Engineer: The target is the E3 ubiquitin-protein ligase KCMF1: MSRHEGVSCDACLKGNFRGRRFKCLICYDYDLCASCYESGATTTRHTTEHPMQCILTRVDYDLYYGGDTVSVEQPQAFTCPYCGKMGFTETSLQEHVTSEHSETSTEVVSRF

The starting nanobody, with both chains numbered sequentially: EVQLVESGGGLVQAGGSLRLSCVASGISGILLFMAWYRQPPGNERDWVATIDYRKPYYADSVKGRFTVSRDNAKNTLYLQMNSLEPEDTATYYCWDILREIWGQGTLVTVSS

Analyst: Every structure and binding change here comes from a model's assessment of the interface, so all are computed rather than measured.

Engineer: The first candidate has lysine in place of the binder's Arg54, a CDR2 residue lying against the target's Glu103. With the starting design as the reference, would that be expected to raise or lower binding?

Analyst: Neither; it would likely leave binding unchanged. Lys54 finds no lasting partner, which suggests the Glu103 contact contributes little. The reference stands.

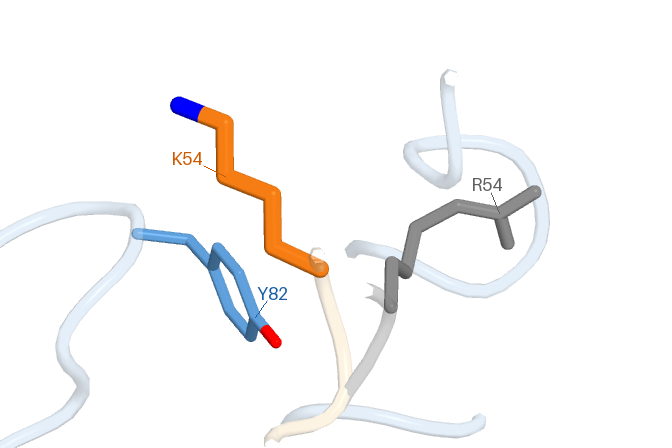
Lysine in place of Arg54 near Tyr82, with the old side chain gray, the new one orange and target residues blue. Here and below, any dashes link polar atoms that lie close in one sampled model; the discussion ignores those that don't recur across predictions.

Engineer: Take arginine in place of Leu31 in CDR1, with isoleucine in place of Lys55 in CDR2. The old residues graze the target's Gln94 and Thr106, respectively. Which direction does predicted binding move?

Analyst: Upward, and this becomes the reference. Ile55 settles against the target's Tyr82 and Val108, while Arg31 only brushes Glu90. The binder's Arg99 gains a salt bridge to Glu90, though it and Ile30 lose hydrogen bonds to Gln94. Isoleucine plausibly suits that nonpolar patch better than lysine, but neither change can be credited alone.

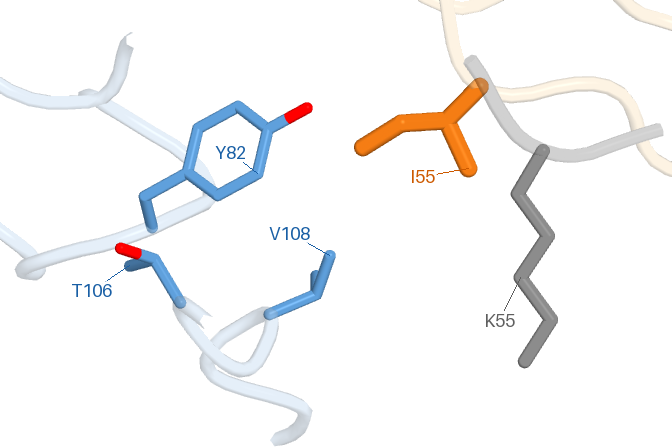
Isoleucine in place of Lys55, with the target's Tyr82, Thr106 and Val108.

Engineer: The binder's Tyr53, in CDR2, rests against Gln94 and Val97 on a target helix and hydrogen-bonds to Thr98. Before I order asparagine in its place, is that predicted to hurt binding?

Analyst: Yes, predicted binding suffers badly. Asn53 holds no steady contact and the pose shifts, separating the binder's Leu32 from Gln94 and Ile55 from Tyr82. A short polar side chain probably cannot replace the ring's broad surface.

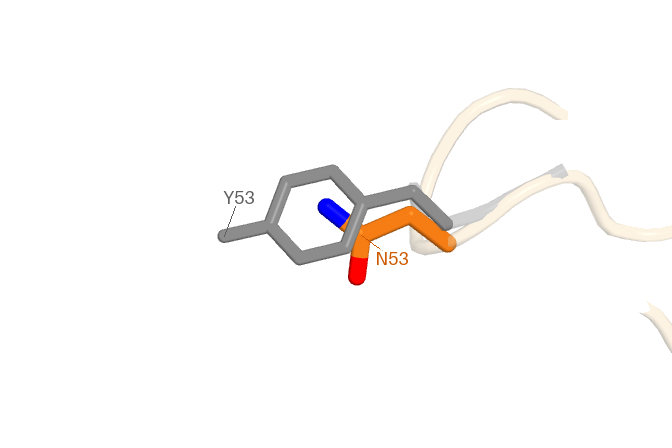
Asparagine in place of Tyr53, with no target residue near enough to be drawn.

Engineer: How about valine in place of that Tyr53, plus lysine in place of the binder's Asp52, which touches the target's Leu25? Should we expect higher or lower binding?

Analyst: Lower, most likely. Lys52 reaches the target's Leu25 and Pro81 and hydrogen-bonds to the Met52 backbone. Val53 meets Pro81, Leu93 and Val97 but makes no bond to Thr98, and the binder's Tyr57 leaves Ile26. The lost ring or a charge in nonpolar surroundings could be responsible.

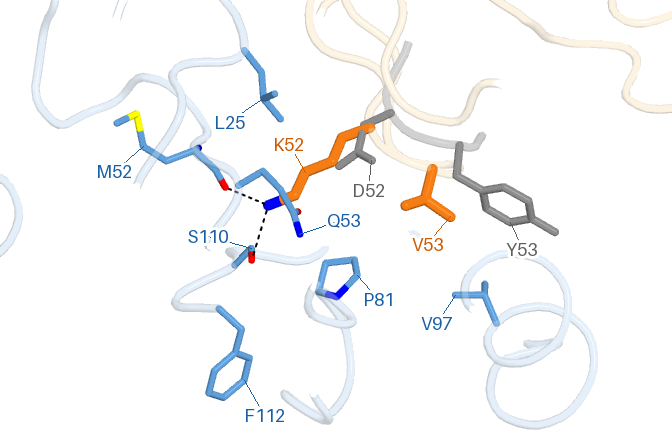
Lysine in place of Asp52 and valine in place of Tyr53, with target residues including Leu25, Met52, Pro81 and Val97.

Engineer: The binder's Leu32, in CDR1, sits against the target's Glu90, Leu93 and Gln94, and Ile55 against Tyr82 and Val108. Where does computed binding go with glutamine in place of Leu32 and phenylalanine in place of Ile55?

Analyst: Steeply downward. Gln32 merely skims the target around Pro81 and Leu93, Phe55 has no stable contact, and the binder's Arg99 loses its salt bridge. Glutamine may be too polar for its site, or phenylalanine too bulky; the pairing leaves that open.

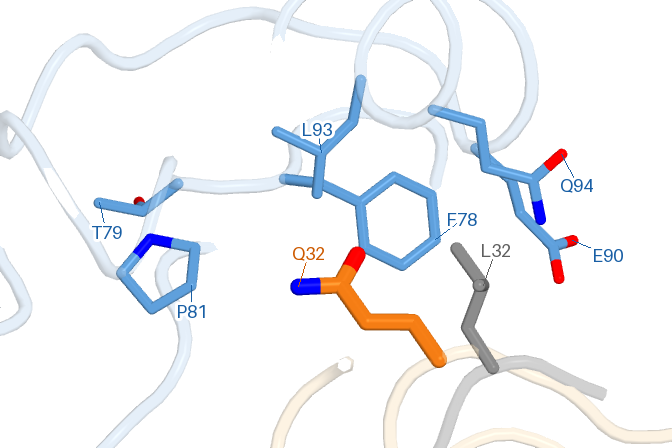
Glutamine in place of Leu32, with target residues including Phe78, Pro81, Glu90 and Leu93.

Engineer: Would valine in place of the binder's Asp52, which lies against the target's Leu25, be expected to hurt binding?

Analyst: No, it is predicted to help, and this is the new reference. Val52 nestles against the target's Pro51 and Tyr82 and makes a backbone hydrogen bond with Tyr82, although the binder's Tyr37 loses one to the Tyr28 backbone. Valine likely fits this nonpolar spot without the cost of stripping water from a carboxylate.

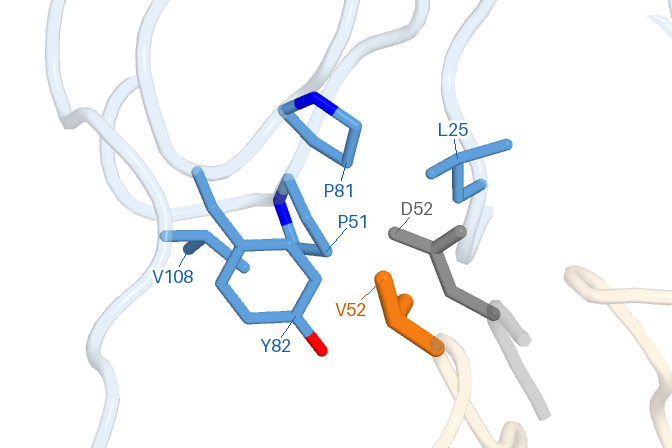
Valine in place of Asp52, with the target's Leu25, Pro51, Pro81, Tyr82 and Val108.

Engineer: In this reference, the binder's Arg31 hydrogen-bonds to the target's Gln94. Would glutamine in its place be expected to raise or lower binding?

Analyst: Neither, most likely. Gln31 only grazes Gln94, while the binder's Arg54 picks up Ser102. Arginine's charge and hydrogen bond seem dispensable, though the reference keeps it.

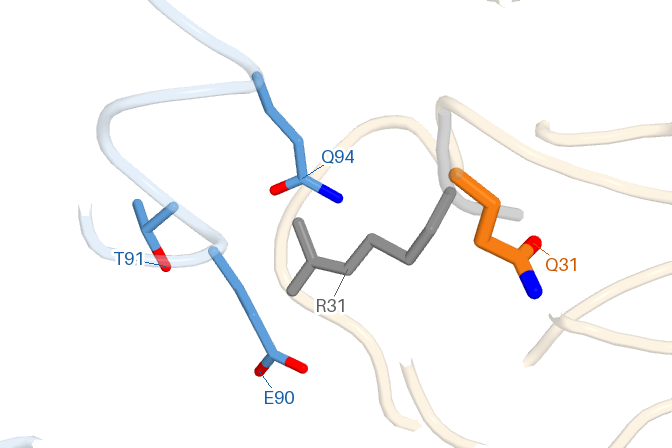
Glutamine in place of Arg31, with the target's Glu90, Thr91 and Gln94.

Engineer: Consider leucine in place of both Arg31, with its bond to the target's Gln94, and Tyr53, which now contacts the target's Tyr82, Val97 and Thr98. Which way does modelled binding move?

Analyst: Downward. Leu31 has no steady partner, and Leu53 touches Pro81, Tyr82 and Val97 but misses Thr98. The binder's Thr50 and Val52 lose their hydrogen bonds, and Ile55 leaves Tyr82. Since glutamine is tolerated at 31, I suspect the missing ring unsettles CDR2, but this pair cannot establish that.

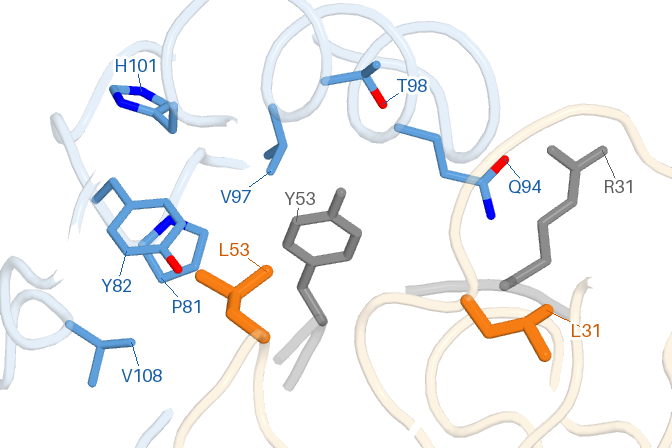
Leucine in place of both Tyr53 and Arg31, with target residues including Tyr82, Gln94, Val97 and Thr98.

Engineer: The binder's Leu32 now meets the target's Leu93, Gln94 and Val97. Thr50, in CDR2, touches the target's Ile26 and hydrogen-bonds to the Leu25 backbone. Before I order phenylalanine in place of Leu32 with asparagine in place of Thr50, is binding predicted to suffer?

Analyst: Yes, severely in the model. Asn50 preserves both of threonine's interactions, but Phe32 retains only Gln94, and the binder's Tyr53 loses Thr98. That hints at a ring fitting poorly against the helix, without clearing asparagine.

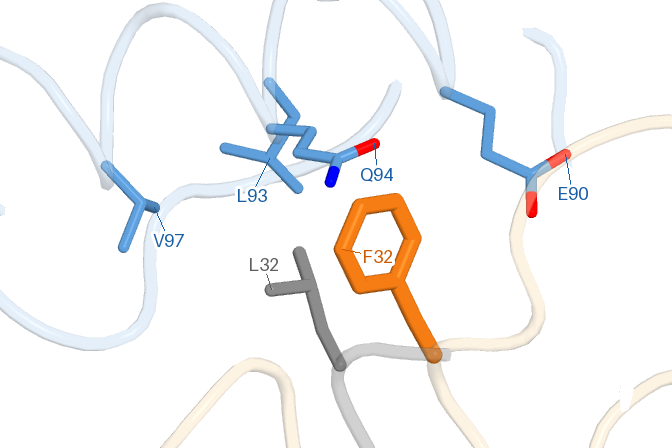
Phenylalanine in place of Leu32, with the target's Glu90, Leu93, Gln94 and Val97.

Engineer: Take glutamine in place of Tyr53 and arginine in place of Tyr57, also in CDR2. Tyr53 covers the target's Tyr82, Val97 and Thr98, and Tyr57 its Ile26 and Pro51. Is binding expected to rise or fall?

Analyst: Fall, most likely by a lot. The binder's Gln53 keeps only Val97. Arg57 holds Pro51 and hydrogen-bonds to the target's Glu49 backbone, but both it and Thr50 are off Ile26. New polar contacts, including a salt bridge from the binder's Glu44 to the target's Arg45, apparently cannot replace the aromatic packing.

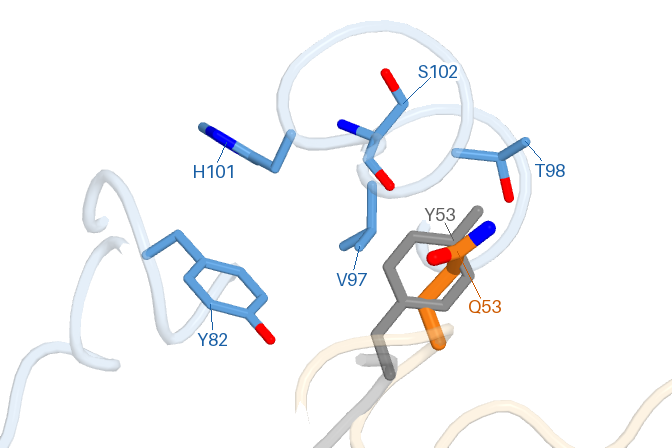
Glutamine in place of Tyr53, with the target's Tyr82, Val97, Thr98, His101 and Ser102.

Engineer: Which direction does predicted binding take with valine in place of the binder's Ile55, currently against the target's Tyr82?

Analyst: It stays flat, so Ile55 remains. Val55 touches Tyr82 and Val108, and the binder's Val52 adds Pro81. Either branched nonpolar side chain seems sufficient here.

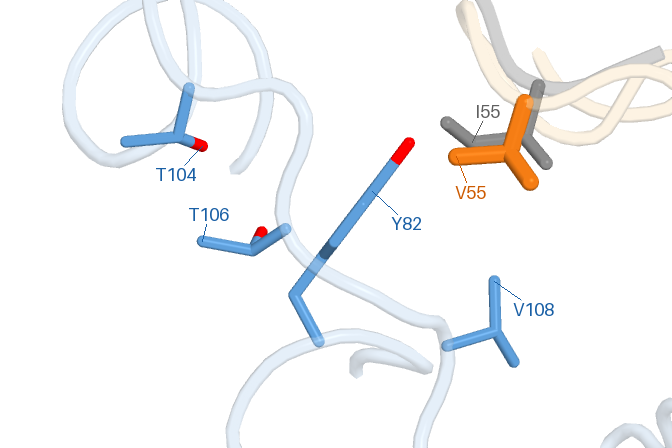
Valine in place of Ile55, with the target's Tyr82, Thr104, Thr106 and Val108.

Engineer: The binder's Val52 contacts the target's Pro51 and Tyr82, and Tyr57 its Ile26 and Pro51. Is isoleucine in place of Val52, with asparagine in place of Tyr57, expected to hurt binding?

Analyst: Yes, predicted binding drops. Ile52 keeps the backbone bond to Tyr82 and touches Leu25, Pro51, Pro81 and Val108. Asn57 retains only Ile26, and the binder's Arg31 loses its bond to Gln94. The lost ring may outweigh isoleucine's wider reach, though either change could be at fault.

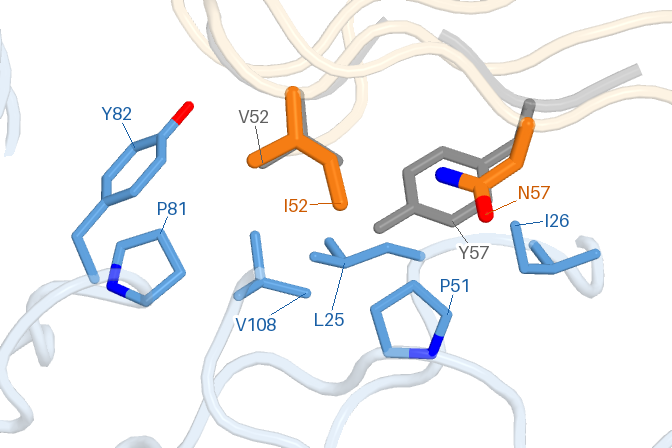
Isoleucine in place of Val52 and asparagine in place of Tyr57, with target residues including Ile26, Pro51 and Tyr82.

Engineer: What about phenylalanine in place of Tyr53 and lysine in place of Tyr57? The first tyrosine lies on the target's Tyr82, Val97 and Thr98, the second on Ile26 and Pro51. Would predicted binding be higher or lower?

Analyst: Much lower, most likely. The model cannot place this binder reliably, so there are no trustworthy contacts to explain it. We cannot separate the hydroxyl lost at 53 from the ring traded for a charge at 57.

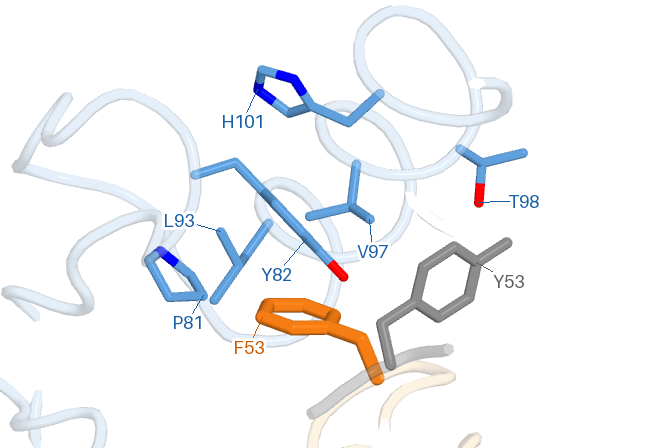
Phenylalanine in place of Tyr53, with target residues including Tyr82, Val97 and Thr98.

Engineer: In CDR3, the binder's Ile97 leans on the target's Leu25. Where does computed binding move with leucine in its place?

Analyst: Downward. Leu97 still touches Leu25, and the binder's Glu100 even escapes the like charge of the target's Asp29, so the contacts don't explain the drop. Isoleucine's branching close to the backbone may help shape the loop.

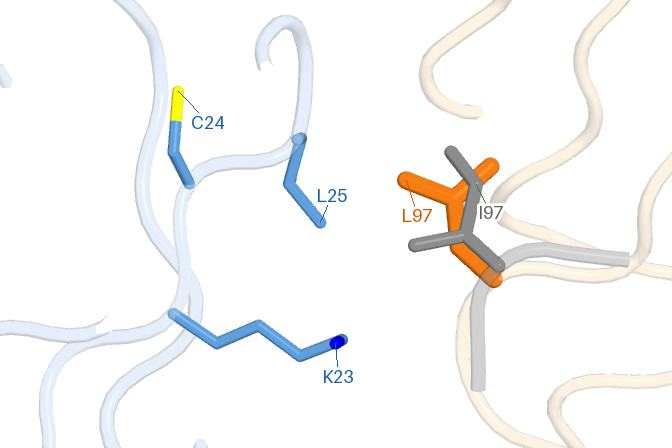
Leucine in place of Ile97, with the target's Lys23, Cys24 and Leu25.

Engineer: Suppose I order only valine in place of Tyr53, the residue spanning the target's Tyr82, Val97 and Thr98. Is that predicted to hurt binding?

Analyst: Yes, binding suffers in the model. Val53 sits against Leu93, Gln94 and Val97 instead. CDR1 contacts rearrange: Leu32 trades the target's Val97 for Glu90, Phe33 leaves Pro81, and Arg31 loses its hydrogen bond. Being nonpolar seems insufficient without tyrosine's reach.

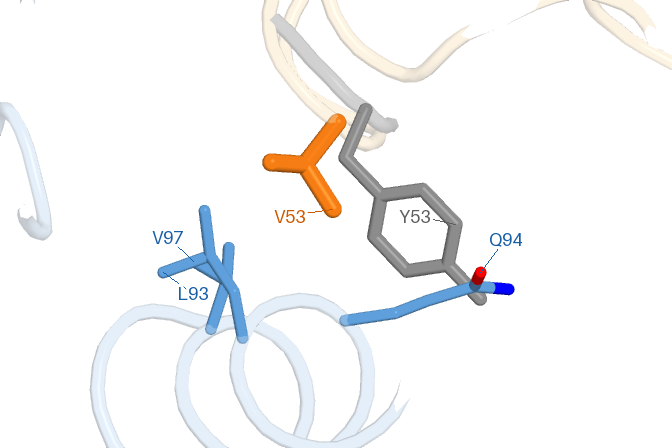
Valine in place of Tyr53, with the target's Leu93, Gln94 and Val97.

Engineer: Would phenylalanine in place of the binder's Tyr57, over the target's Ile26 and Pro51, be expected to raise or lower binding?

Analyst: Neither; binding would likely hold level, and the reference stays. Phe57 keeps both contacts, suggesting that the ring does the work and the hydroxyl adds little.

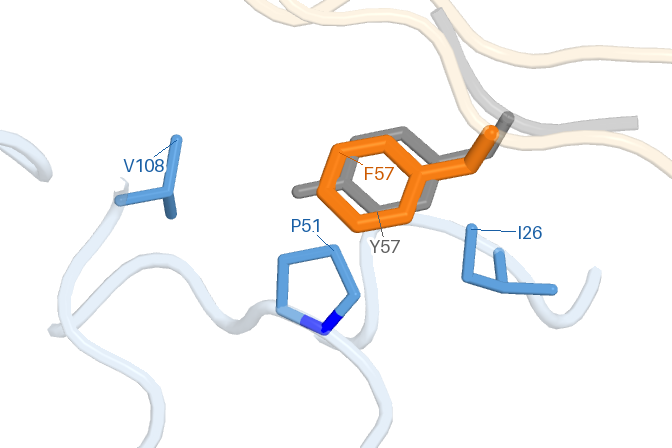
Phenylalanine in place of Tyr57, with the target's Ile26, Pro51 and Val108.

Engineer: The binder's Arg54 now touches the target's Thr104. Which way does predicted binding go with tyrosine in its place?

Analyst: Sharply downward. Tyr54 lies against Glu103 instead, a shift that hardly explains so large a loss. Since lysine is tolerated in the starting design without steady contact, a flexible, positive side chain may suit this spot near an acidic target loop.

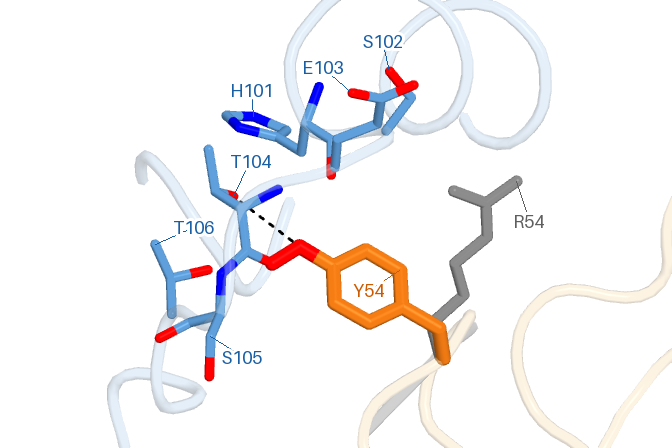
Tyrosine in place of Arg54, with the target's loop from His101 to Thr106.

Engineer: Before I order proline in place of the binder's Tyr57, which covers the target's Ile26 and Pro51, is it expected to hurt binding?

Analyst: Yes, predicted binding suffers greatly. Pro57 keeps only Ile26, while the binder's Tyr53 loses Thr98 and Ile55 loses Tyr82. Proline removes the aromatic surface and constrains the backbone, which probably disturbs the rest of CDR2.

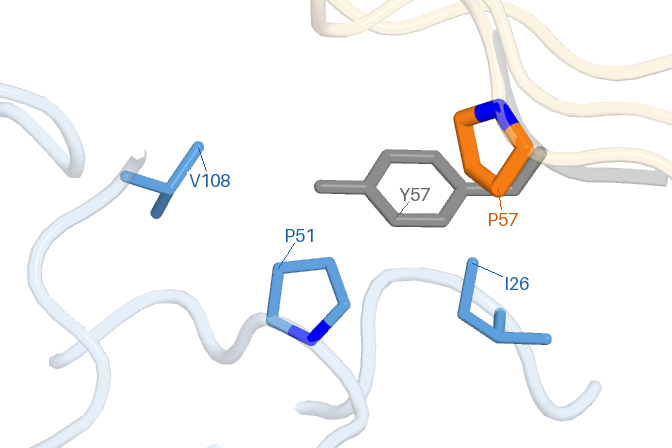
Proline in place of Tyr57, with the target's Ile26, Pro51 and Val108.

Engineer: Which design comes out best overall?

Analyst: The reference carrying arginine in place of Leu31, valine in place of Asp52 and isoleucine in place of Lys55. Its predicted binding is far better than the start's, with moderate confidence in the interface.

Its sequence is: EVQLVESGGGLVQAGGSLRLSCVASGISGIRLFMAWYRQPPGNERDWVATIVYRIPYYADSVKGRFTVSRDNAKNTLYLQMNSLEPEDTATYYCWDILREIWGQGTLVTVSS

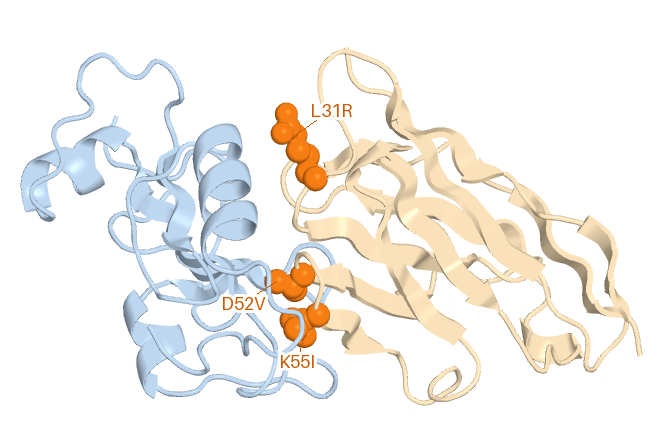
The final complex, with the target pale blue, the binder pale orange and the changed side chains as orange spheres.

Engineer: So what does this target want from a binder?

Analyst: The predictions favor a largely nonpolar CDR2: valine at 52 against the target's Pro51 and Tyr82, tyrosine at 53 across Tyr82, Val97 and Thr98, isoleucine or valine at 55, and tyrosine or phenylalanine at 57 over Ile26 and Pro51. They also favor isoleucine at 97 against Leu25, arginine or perhaps lysine at 54, and, on evidence from paired changes only, leucine at 32 against the helix. Position 31 accepts arginine or glutamine.

Around these, the binder's Phe33, Tyr37, Trp47, Trp95, Leu98 and Trp102 supply further packing, and Arg99 and Glu100 form salt bridges with the target's Glu90 and Lys23, though no candidate changes them. The predictions argue against smaller residues at 53, proline at 57, tyrosine at 54, leucine at 97 and a return to aspartate at 52. Less certainly, they discourage giving up the ring at 57 for a polar side chain, or adding rings at 32 and 55.